The surface we are covering is an exposed stretch of beta strands, flanked by a helix, on a WGR domain protein from Leptospira. It offers a patch of hydrophobic and uncharged polar side chains, with several lysines around the rim. Every judgment of binding here comes from a computer's assessment of a modelled complex, so neither structures nor outcomes are measured.

Here is the target: MKHYLTFQDDKSDKFWQIEVSENSFTVTYGKTGTSGQTQIKTFDDKEICLKEAKKLLSEKLKKGYVETDPPISSTSSDSSKKKTQLPQKLLFLKQNQK

And here is our starting minibinder: SSEEDDLEDMIQQAEIGMEEYVKKGGTPEEAHEKYKNKVLKKTKNKKKKKKIKKKFKKIYKKIKKKLKQ

The predicted pose of the binder on its target:
């Protein structure tokens, strides 16, 4: 389970992300475009962890957060988005090998 | 306002951290002081500092209650 949410108004542009792994969830939040602040919470039971994570997600949606795609990280595949400003990485590599 | 929403976000994240700190063997008193002061450092408004202290006291009582289980 992994959800990336954003909240945007005249003065705010921030994100909130939750990811569940086994019996823990990790919450990251901050201003959009930053790495933010990360906190993990660990549970004795995987199902309790998931239930609590879903509860937090619901609360954020109620507050006006909207689920969106997370920003593309440097670990993403090069072919992931043609709409990025520069697919030149591929052309650059071909030119460099010559 | 966006500042009050940002404050609530910080406090919620701090609560998550306090609960994990205590689960790992820290005391509720340590968690309360550590996370309360961390958020207070980021806020200079006297009125908001009072609000923060009240919210952290409530979180502290909740964590102590869970520990008694």
């Amino acid at each position: 389970m992994k959800h990336y949410l954003t909240f945007q108004d005249d003065k705010s542009d921030k994100f909130w992300q939750i990811e569940v792994s086994e019996n823990s969830f990790t919450v990251t939040y901050g201003k959009t475009g930053t790495s933010g602040q990360t906190q993990i919470k660990t549970f004795d039971d995987k199902e309790i962890c998931l239930k609590e994570a879903k509860k937090l997600l619901s609360e954020k949606l109620k507050k006006g957060y909207v689920e969106t795609d997370p920003p593309i990280s440097s670990t993403s595949s090069d072919s992931s988005k043609k709409k990025t400003q520069l697919p030149q990485k591929l052309l650059f590599l071909k030119q460099n090998q010559k | 306002s966006s500042e009050e929403d940002d404050l609530e976000d910080m406090i919620q994240q701090a609560e998550i951290g306090m609960e994990e700190y205590v689960k790992k063997g820290g005391t509720p008193e340590e968690a309360h002081e550590k996370y309360k002061n961390k958020v207070l450092k980021k806020t200079k408004n006297k009125k908001k500092k009072k609000k923060i202290k009240k919210k952290f006291k409530k979180i502290y009582k909740k964590i102590k209650k869970k520990l008694k289980q």

The binder lays its first helix across the strands. Its Asp6, Glu8 and Asp9 face target Lys14, Lys60 and Lys63, its Gln13 and Ile16 rest on target Val27 and Gln39, and its Glu20 reaches target Thr42. Substitutions are always in the binder, and the partners they touch belong to the target. We compare each mutant with the reference, the best design so far.

We begin with aspartate 6 to serine, glutamine 13 to asparagine and glutamate 20 to tryptophan. Predicted binding strength shrinks sharply, and no reliable pose emerges. In the reference, Asp6 pairs with Lys14, Gln13 hydrogen bonds to the backbone of Val27 and Gln37, and Glu20 bonds to both backbone and side chain of Thr42. Three anchors are disturbed together, so we cannot blame just one.

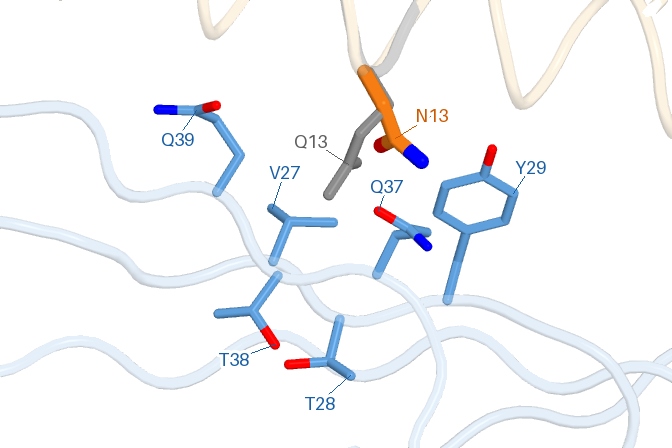
Glutamine 13 to asparagine, laid onto the earlier pose near target Val27, Tyr29, Gln37 and Gln39, with the old side chain gray, the new orange and the target blue. Each close-up shows one of several predicted models, with close polar atoms joined by dashes; the description keeps to bonds found in a majority of the models.

Now take serine 2 to aspartate, glutamate 8 to tyrosine and lysine 23 to arginine. The modelled interaction is far weaker, with no dependable placement. Ser2 originally touches Lys11, and Lys23 pairs with Asp44. Tyrosine cannot keep Glu8's salt bridge to Lys63, which may be part of the cost.

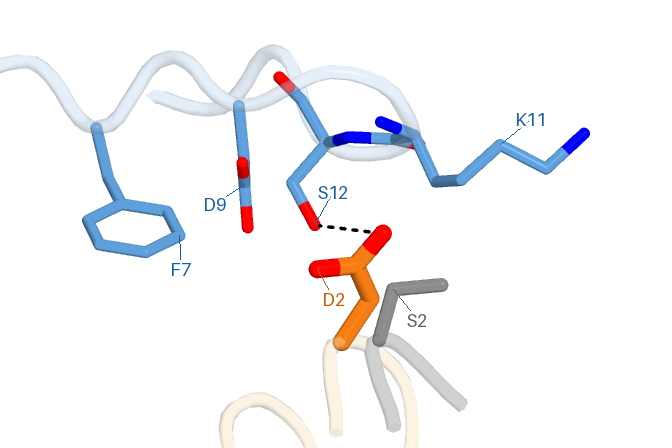
Serine 2 to aspartate, near target Lys11 and Ser12.

Next come aspartate 6 to glutamate, glutamate 19 to valine and glutamate 20 to tyrosine. The computed verdict is a heavy loss, and the pose is uncertain. Valine removes the charge that pairs with Lys41, while tyrosine puts a ring where a carboxylate meets Thr42.

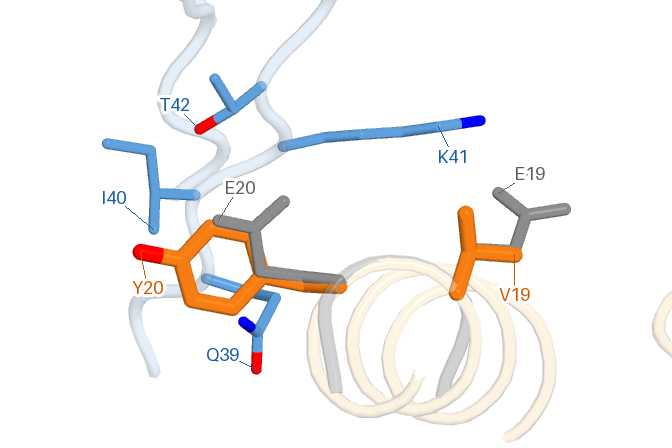
Glutamate 20 to tyrosine and glutamate 19 to valine, overlaid on the earlier pose beside target Lys41 and Thr42.

Carrying glycine 17 to tyrosine, glutamate 19 to tryptophan and glutamate 20 to glutamine, the binder is predicted to be badly impaired. We have no trustworthy pose to inspect. Gly17 only grazes Gln39, perhaps leaving little room for a ring, and both acids near Lys41 disappear.

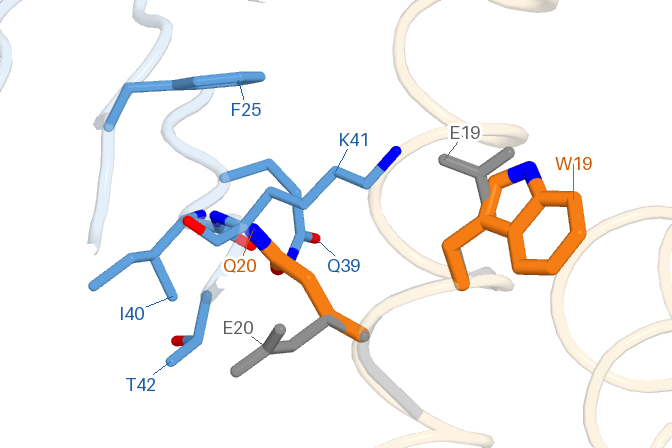
Glutamate 20 to glutamine and glutamate 19 to tryptophan, overlaid on the earlier pose near target Gln39, Lys41 and Thr42.

With glutamine 13 to tryptophan and glutamate 20 to glutamine, modelled binding deteriorates greatly, again without a settled pose. Tryptophan may be too bulky for Gln13's place against Val27, Tyr29 and Gln39. Glutamine preserves Glu20's length but trades an accepting oxygen for a donor, which may suit Thr42 less well.

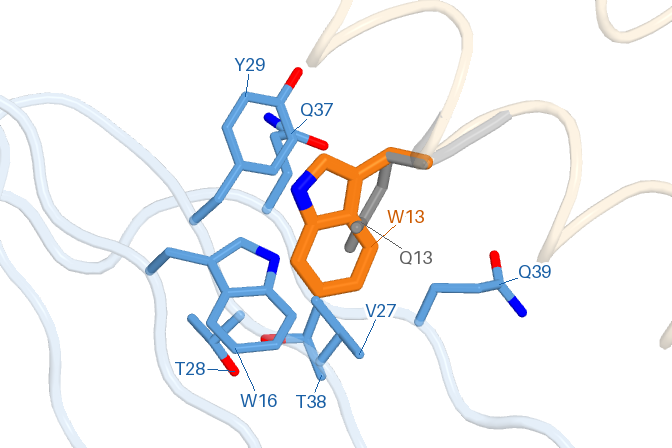
Glutamine 13 to tryptophan, overlaid on the earlier pose among target Val27, Tyr29 and Gln39.

Consider glutamate 19 to aspartate, lysine 23 to arginine and lysine 42 to tyrosine. The prediction is a probable improvement. Asp19 keeps the salt bridge to Lys41. Arg23 still lies against Thr42 but gives up Phe43 and Asp44, and binder Ile16 lets go of Lys41. Binder Tyr42, on the second helix, has no stable partner. These contacts do not explain the gain, but all three substitutions enter the reference.

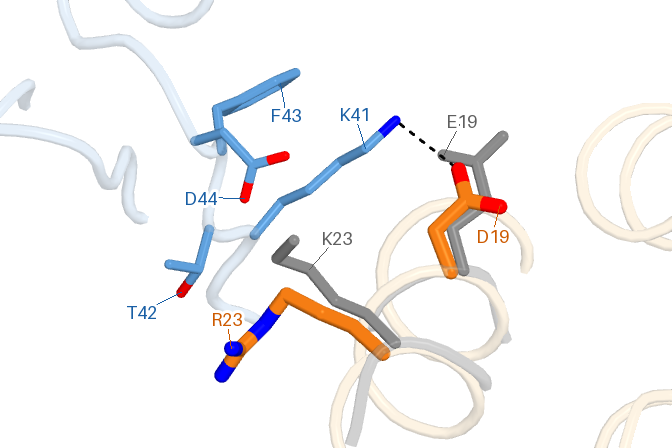
Lysine 23 to arginine and glutamate 19 to aspartate, beside target Lys41, Thr42, Phe43 and Asp44.

For the mutant with methionine 10 to phenylalanine and glutamine 13 to arginine, expected binding strength falls steeply. No credible pose forms. Met10 only brushes Tyr29, whereas Gln13 is central. Arginine there brings length and positive charge to a lysine-rimmed patch, a plausible mismatch.

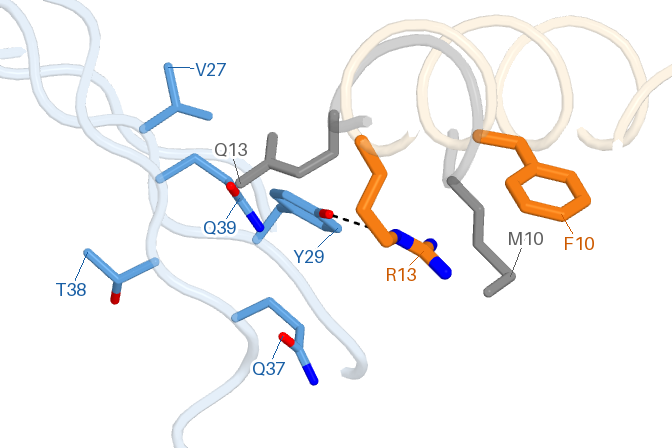
Glutamine 13 to arginine and methionine 10 to phenylalanine, near target Val27, Tyr29 and Gln39.

Relative to the reference, aspartate 9 to glutamate with glutamine 13 to methionine makes the predicted interaction stronger. The longer Glu9 keeps Tyr29 and Lys60, leans on that lysine, and swaps Lys14 for Lys63. Met13 surrenders the backbone hydrogen bonds but lies across Val27, Tyr29, Gln37, Thr38 and Gln39. Binder Asp6 also gains a hydrogen bond to Tyr29. A flexible, nonpolar chain seems to suit this patch, though the two substitutions share the credit. We keep both.

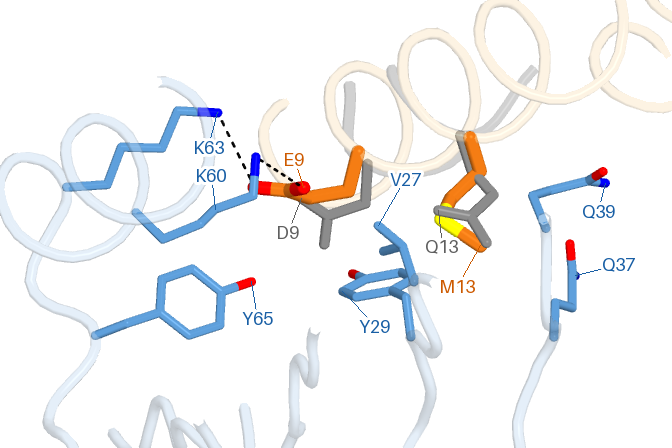
Glutamine 13 to methionine and aspartate 9 to glutamate, with target Val27, Tyr29, Gln39, Lys60 and Lys63.

We then try glutamate 9 to aspartate with methionine 13 to tyrosine. The computed result is a large loss. Asp9 pairs with three lysines but no longer rests on Tyr29 or Lys60. Tyr13 keeps Tyr29 and turns toward Trp16 and Lys60, abandoning Val27 and Gln37 through Gln39. Binder Ile16 loses Val27 too, and Asp6 its bond to Tyr29. Extra charge pairing apparently cannot make up for an uncovered sheet.

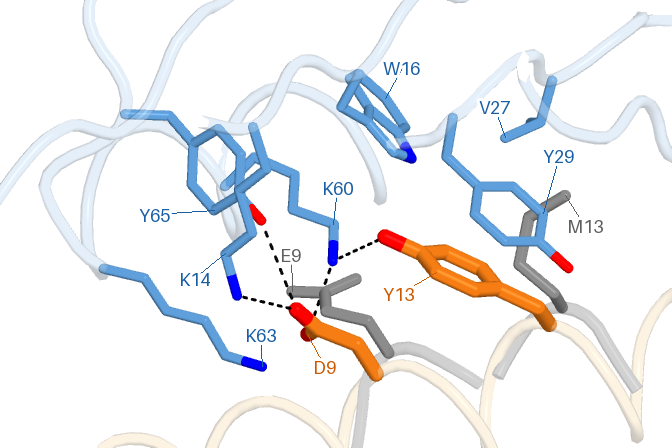
Methionine 13 to tyrosine and glutamate 9 to aspartate, with target Trp16, Val27, Tyr29 and Lys60.

With glutamine 12 to leucine and arginine 23 to isoleucine, the binder is severely impaired in modelled binding and finds no convincing position. Leucine cannot make Gln12's hydrogen bonds to Glu59 and Lys60, and isoleucine replaces a long, charged chain at Thr42. Both sites may prefer polar groups.

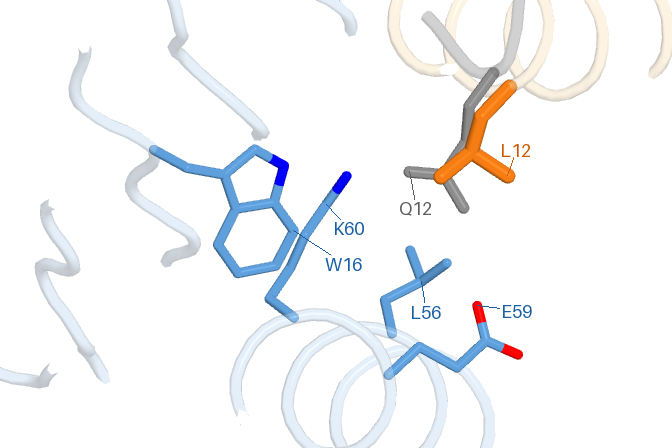
Glutamine 12 to leucine, near target Leu56, Glu59 and Lys60.

Take serine 2 to asparagine, aspartate 6 to glutamate and glutamate 9 to aspartate. Predicted binding declines. Asn2 settles against Lys11, but Glu6 hardly reaches Lys14 and loses the bond to Tyr29. Asp9 takes up Lys14 and Tyr65, leaving Lys63 to binder Glu8, while Met13 slips off Gln37. The two acids have merely exchanged lengths, so placement seems to matter beyond net charge.

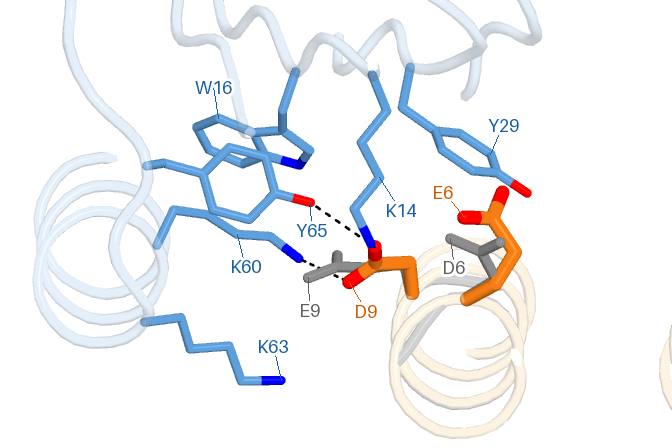
Glutamate 9 to aspartate and aspartate 6 to glutamate, with target Lys14, Tyr29, Lys60 and Lys63.

What about aspartate 5 to serine, glutamate 15 to aspartate and lysine 24 to asparagine? The model points to a likely improvement. Asp5 scarcely meets Lys14, whereas Ser5 hydrogen bonds to it. Positions 15 and 24 have no lasting target contact, before or after. Elsewhere, binder Glu9 gains a bond to Tyr65, and Arg23 a salt bridge to Asp44. The gain may reflect better seating at both ends of the helix, and this trio joins the reference.

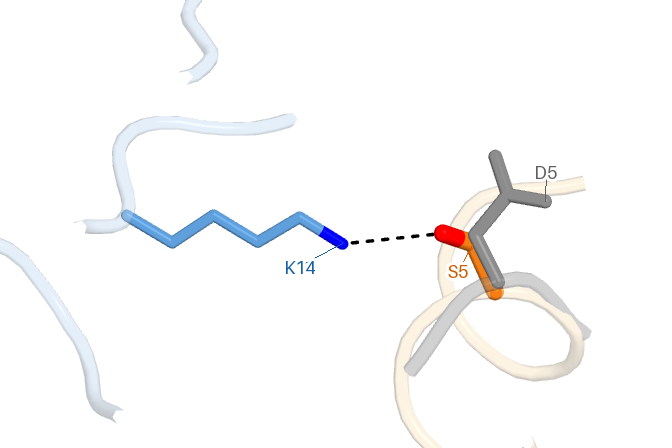
Aspartate 5 to serine, beside target Lys14.

For lysine 34 to isoleucine, lysine 36 to methionine and lysine 38 to serine, computed binding strength drops. All three sit on the second helix without steady target partners, yet binder Glu9 stops resting on Lys60. Any effect is presumably indirect.

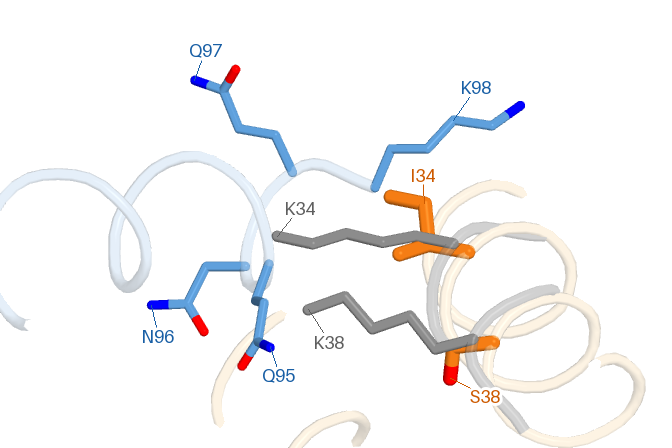
Lysine 34 to isoleucine and lysine 38 to serine, with target residues Gln95 through Lys98.

Against the reference, isoleucine 11 to valine, histidine 32 to leucine and lysine 34 to isoleucine make the predicted interaction weaker. None holds the target directly. Still, binder Asp6 loses Tyr29, Met13 loses Gln37 and Ile16 loses Val27, suggesting that changes within the binder shift its first helix.

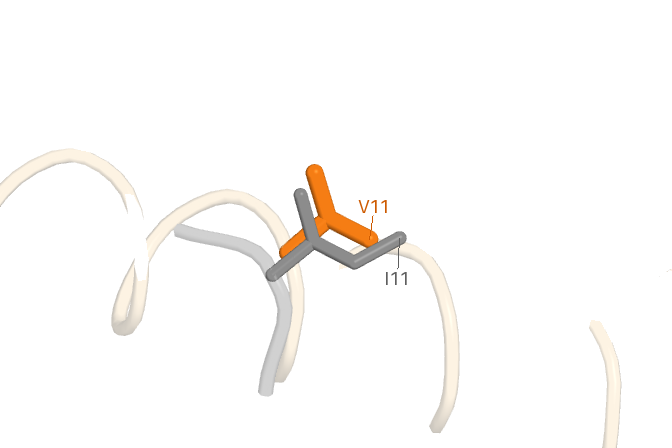
Isoleucine 11 to valine, with no target residue close enough to draw.

Next we evaluate glutamate 9 to aspartate, methionine 10 to glutamate and aspartate 19 to glutamate. The modelled verdict is a major loss. Asp9 pairs with three lysines, Glu10 newly touches Tyr29, Glu19 retains Lys41, and binder Glu8 picks up Lys63. Asp6 does lose its bond to Tyr29, and position 9 its packing on Lys60, but the contacts hardly explain so large a fall.

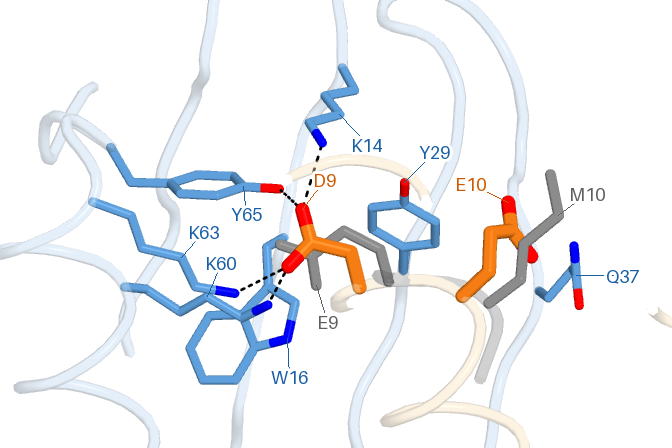
Glutamate 9 to aspartate and methionine 10 to glutamate, near target Lys14, Tyr29, Lys60 and Lys63.

Carrying aspartate 6 to glycine, glutamate 9 to lysine and glutamate 20 to arginine, the binder is expected to bind far more poorly. Its pose is unresolved. Glycine drops the links to Lys14 and Tyr29, and the new positive charges probably repel the lysines around their sites: Lys60 and Lys63 for one, Lys41 for the other.

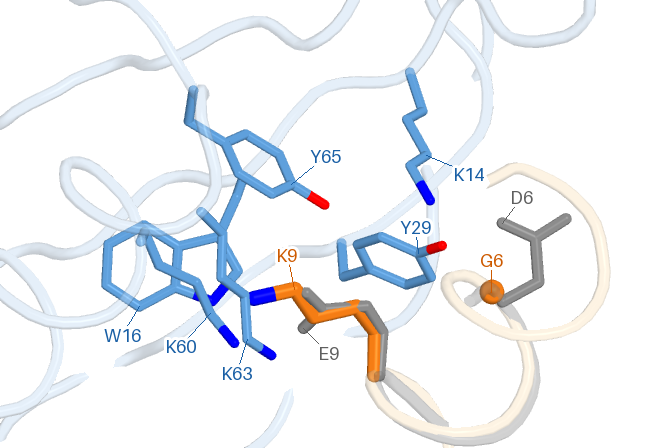
Glutamate 9 to lysine and aspartate 6 to glycine, overlaid on the earlier pose near target Lys14, Lys60 and Lys63.

With isoleucine 16 to valine and tyrosine 35 to leucine, predicted binding worsens greatly. Ile16 covers Phe25, Val27 and Gln39, whereas Val16, one carbon smaller, touches only Gln39 and Lys41. Leu35 loses a faint contact with Gln39. Binder Glu9 and Lys38 find new hydrogen bonds, but Glu9 loses Lys63 and Asp6 loses Tyr29. Thinner hydrophobic contact is a plausible cause.

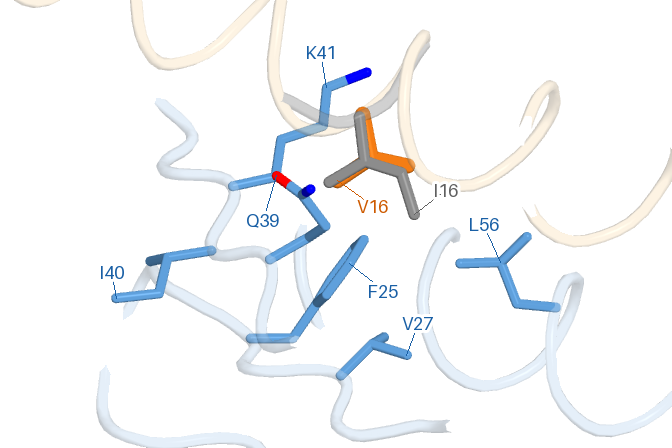
Isoleucine 16 to valine, with target Phe25, Val27, Gln39 and Lys41.

Now consider glutamate 9 to threonine, glutamate 20 to aspartate and tyrosine 42 to lysine. The prediction is a probable, severe impairment, with no secure pose. Threonine cannot form Glu9's salt bridges, and aspartate may fall short of target Thr42. Binder Tyr42, which in this reference hydrogen bonds to Gln37, is gone as well.

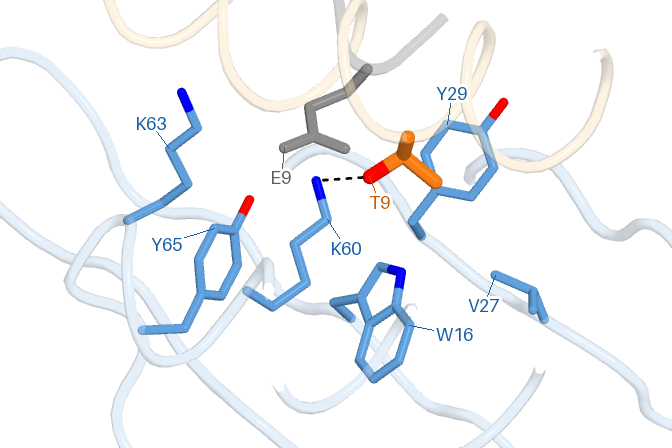
Glutamate 9 to threonine, near target Tyr29, Lys60, Lys63 and Tyr65.

The best design is therefore the reference carrying Ser5, Glu9, Met13, Asp15, Asp19, Arg23, Asn24 and Tyr42. It has a confidently modelled interface and is predicted to bind far better than the start.

Its sequence is: SSEESDLEEMIQMADIGMDEYVRNGGTPEEAHEKYKNKVLKYTKNKKKKKKIKKKFKKIYKKIKKKLKQ

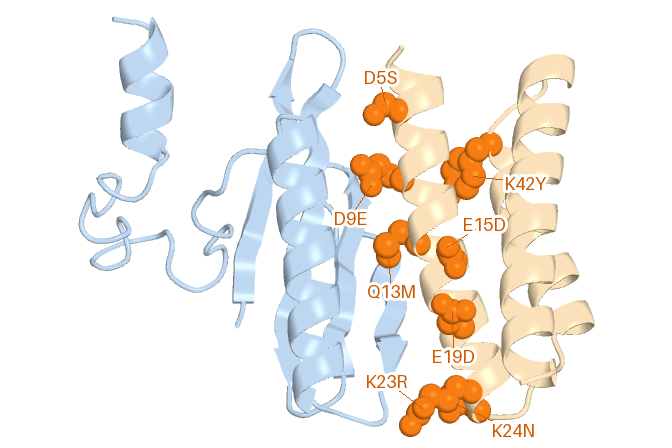
The final complex, with the target pale blue, the binder pale orange and side chains that differ from the start as orange spheres.

So what does this target want? Remembering that no substitution is tested alone, the predictions favor a nonpolar center, with flexible Met13 and full-sized Ile16 covering target Phe25, Val27, Tyr29 and Gln39. Around it they favor acids of particular lengths: Asp6 for Lys14 and Tyr29, Glu9 for Lys60 and Lys63, Asp19 for Lys41, and Glu20 for Thr42. Every mutant that replaces Glu20 loses its pose. Binder Ser5, Gln12, Arg23 and Tyr42 complete the rim with polar links to target Lys14, Lys60, Asp44 and Gln37, respectively.

The predictions argue against rings or positive charge at position 13, a shorter side chain at 9 or 16, and basic residues in place of the acids. They also advise care with the residues behind the binding helix, since even substitutions away from the target can accompany weaker modelled binding.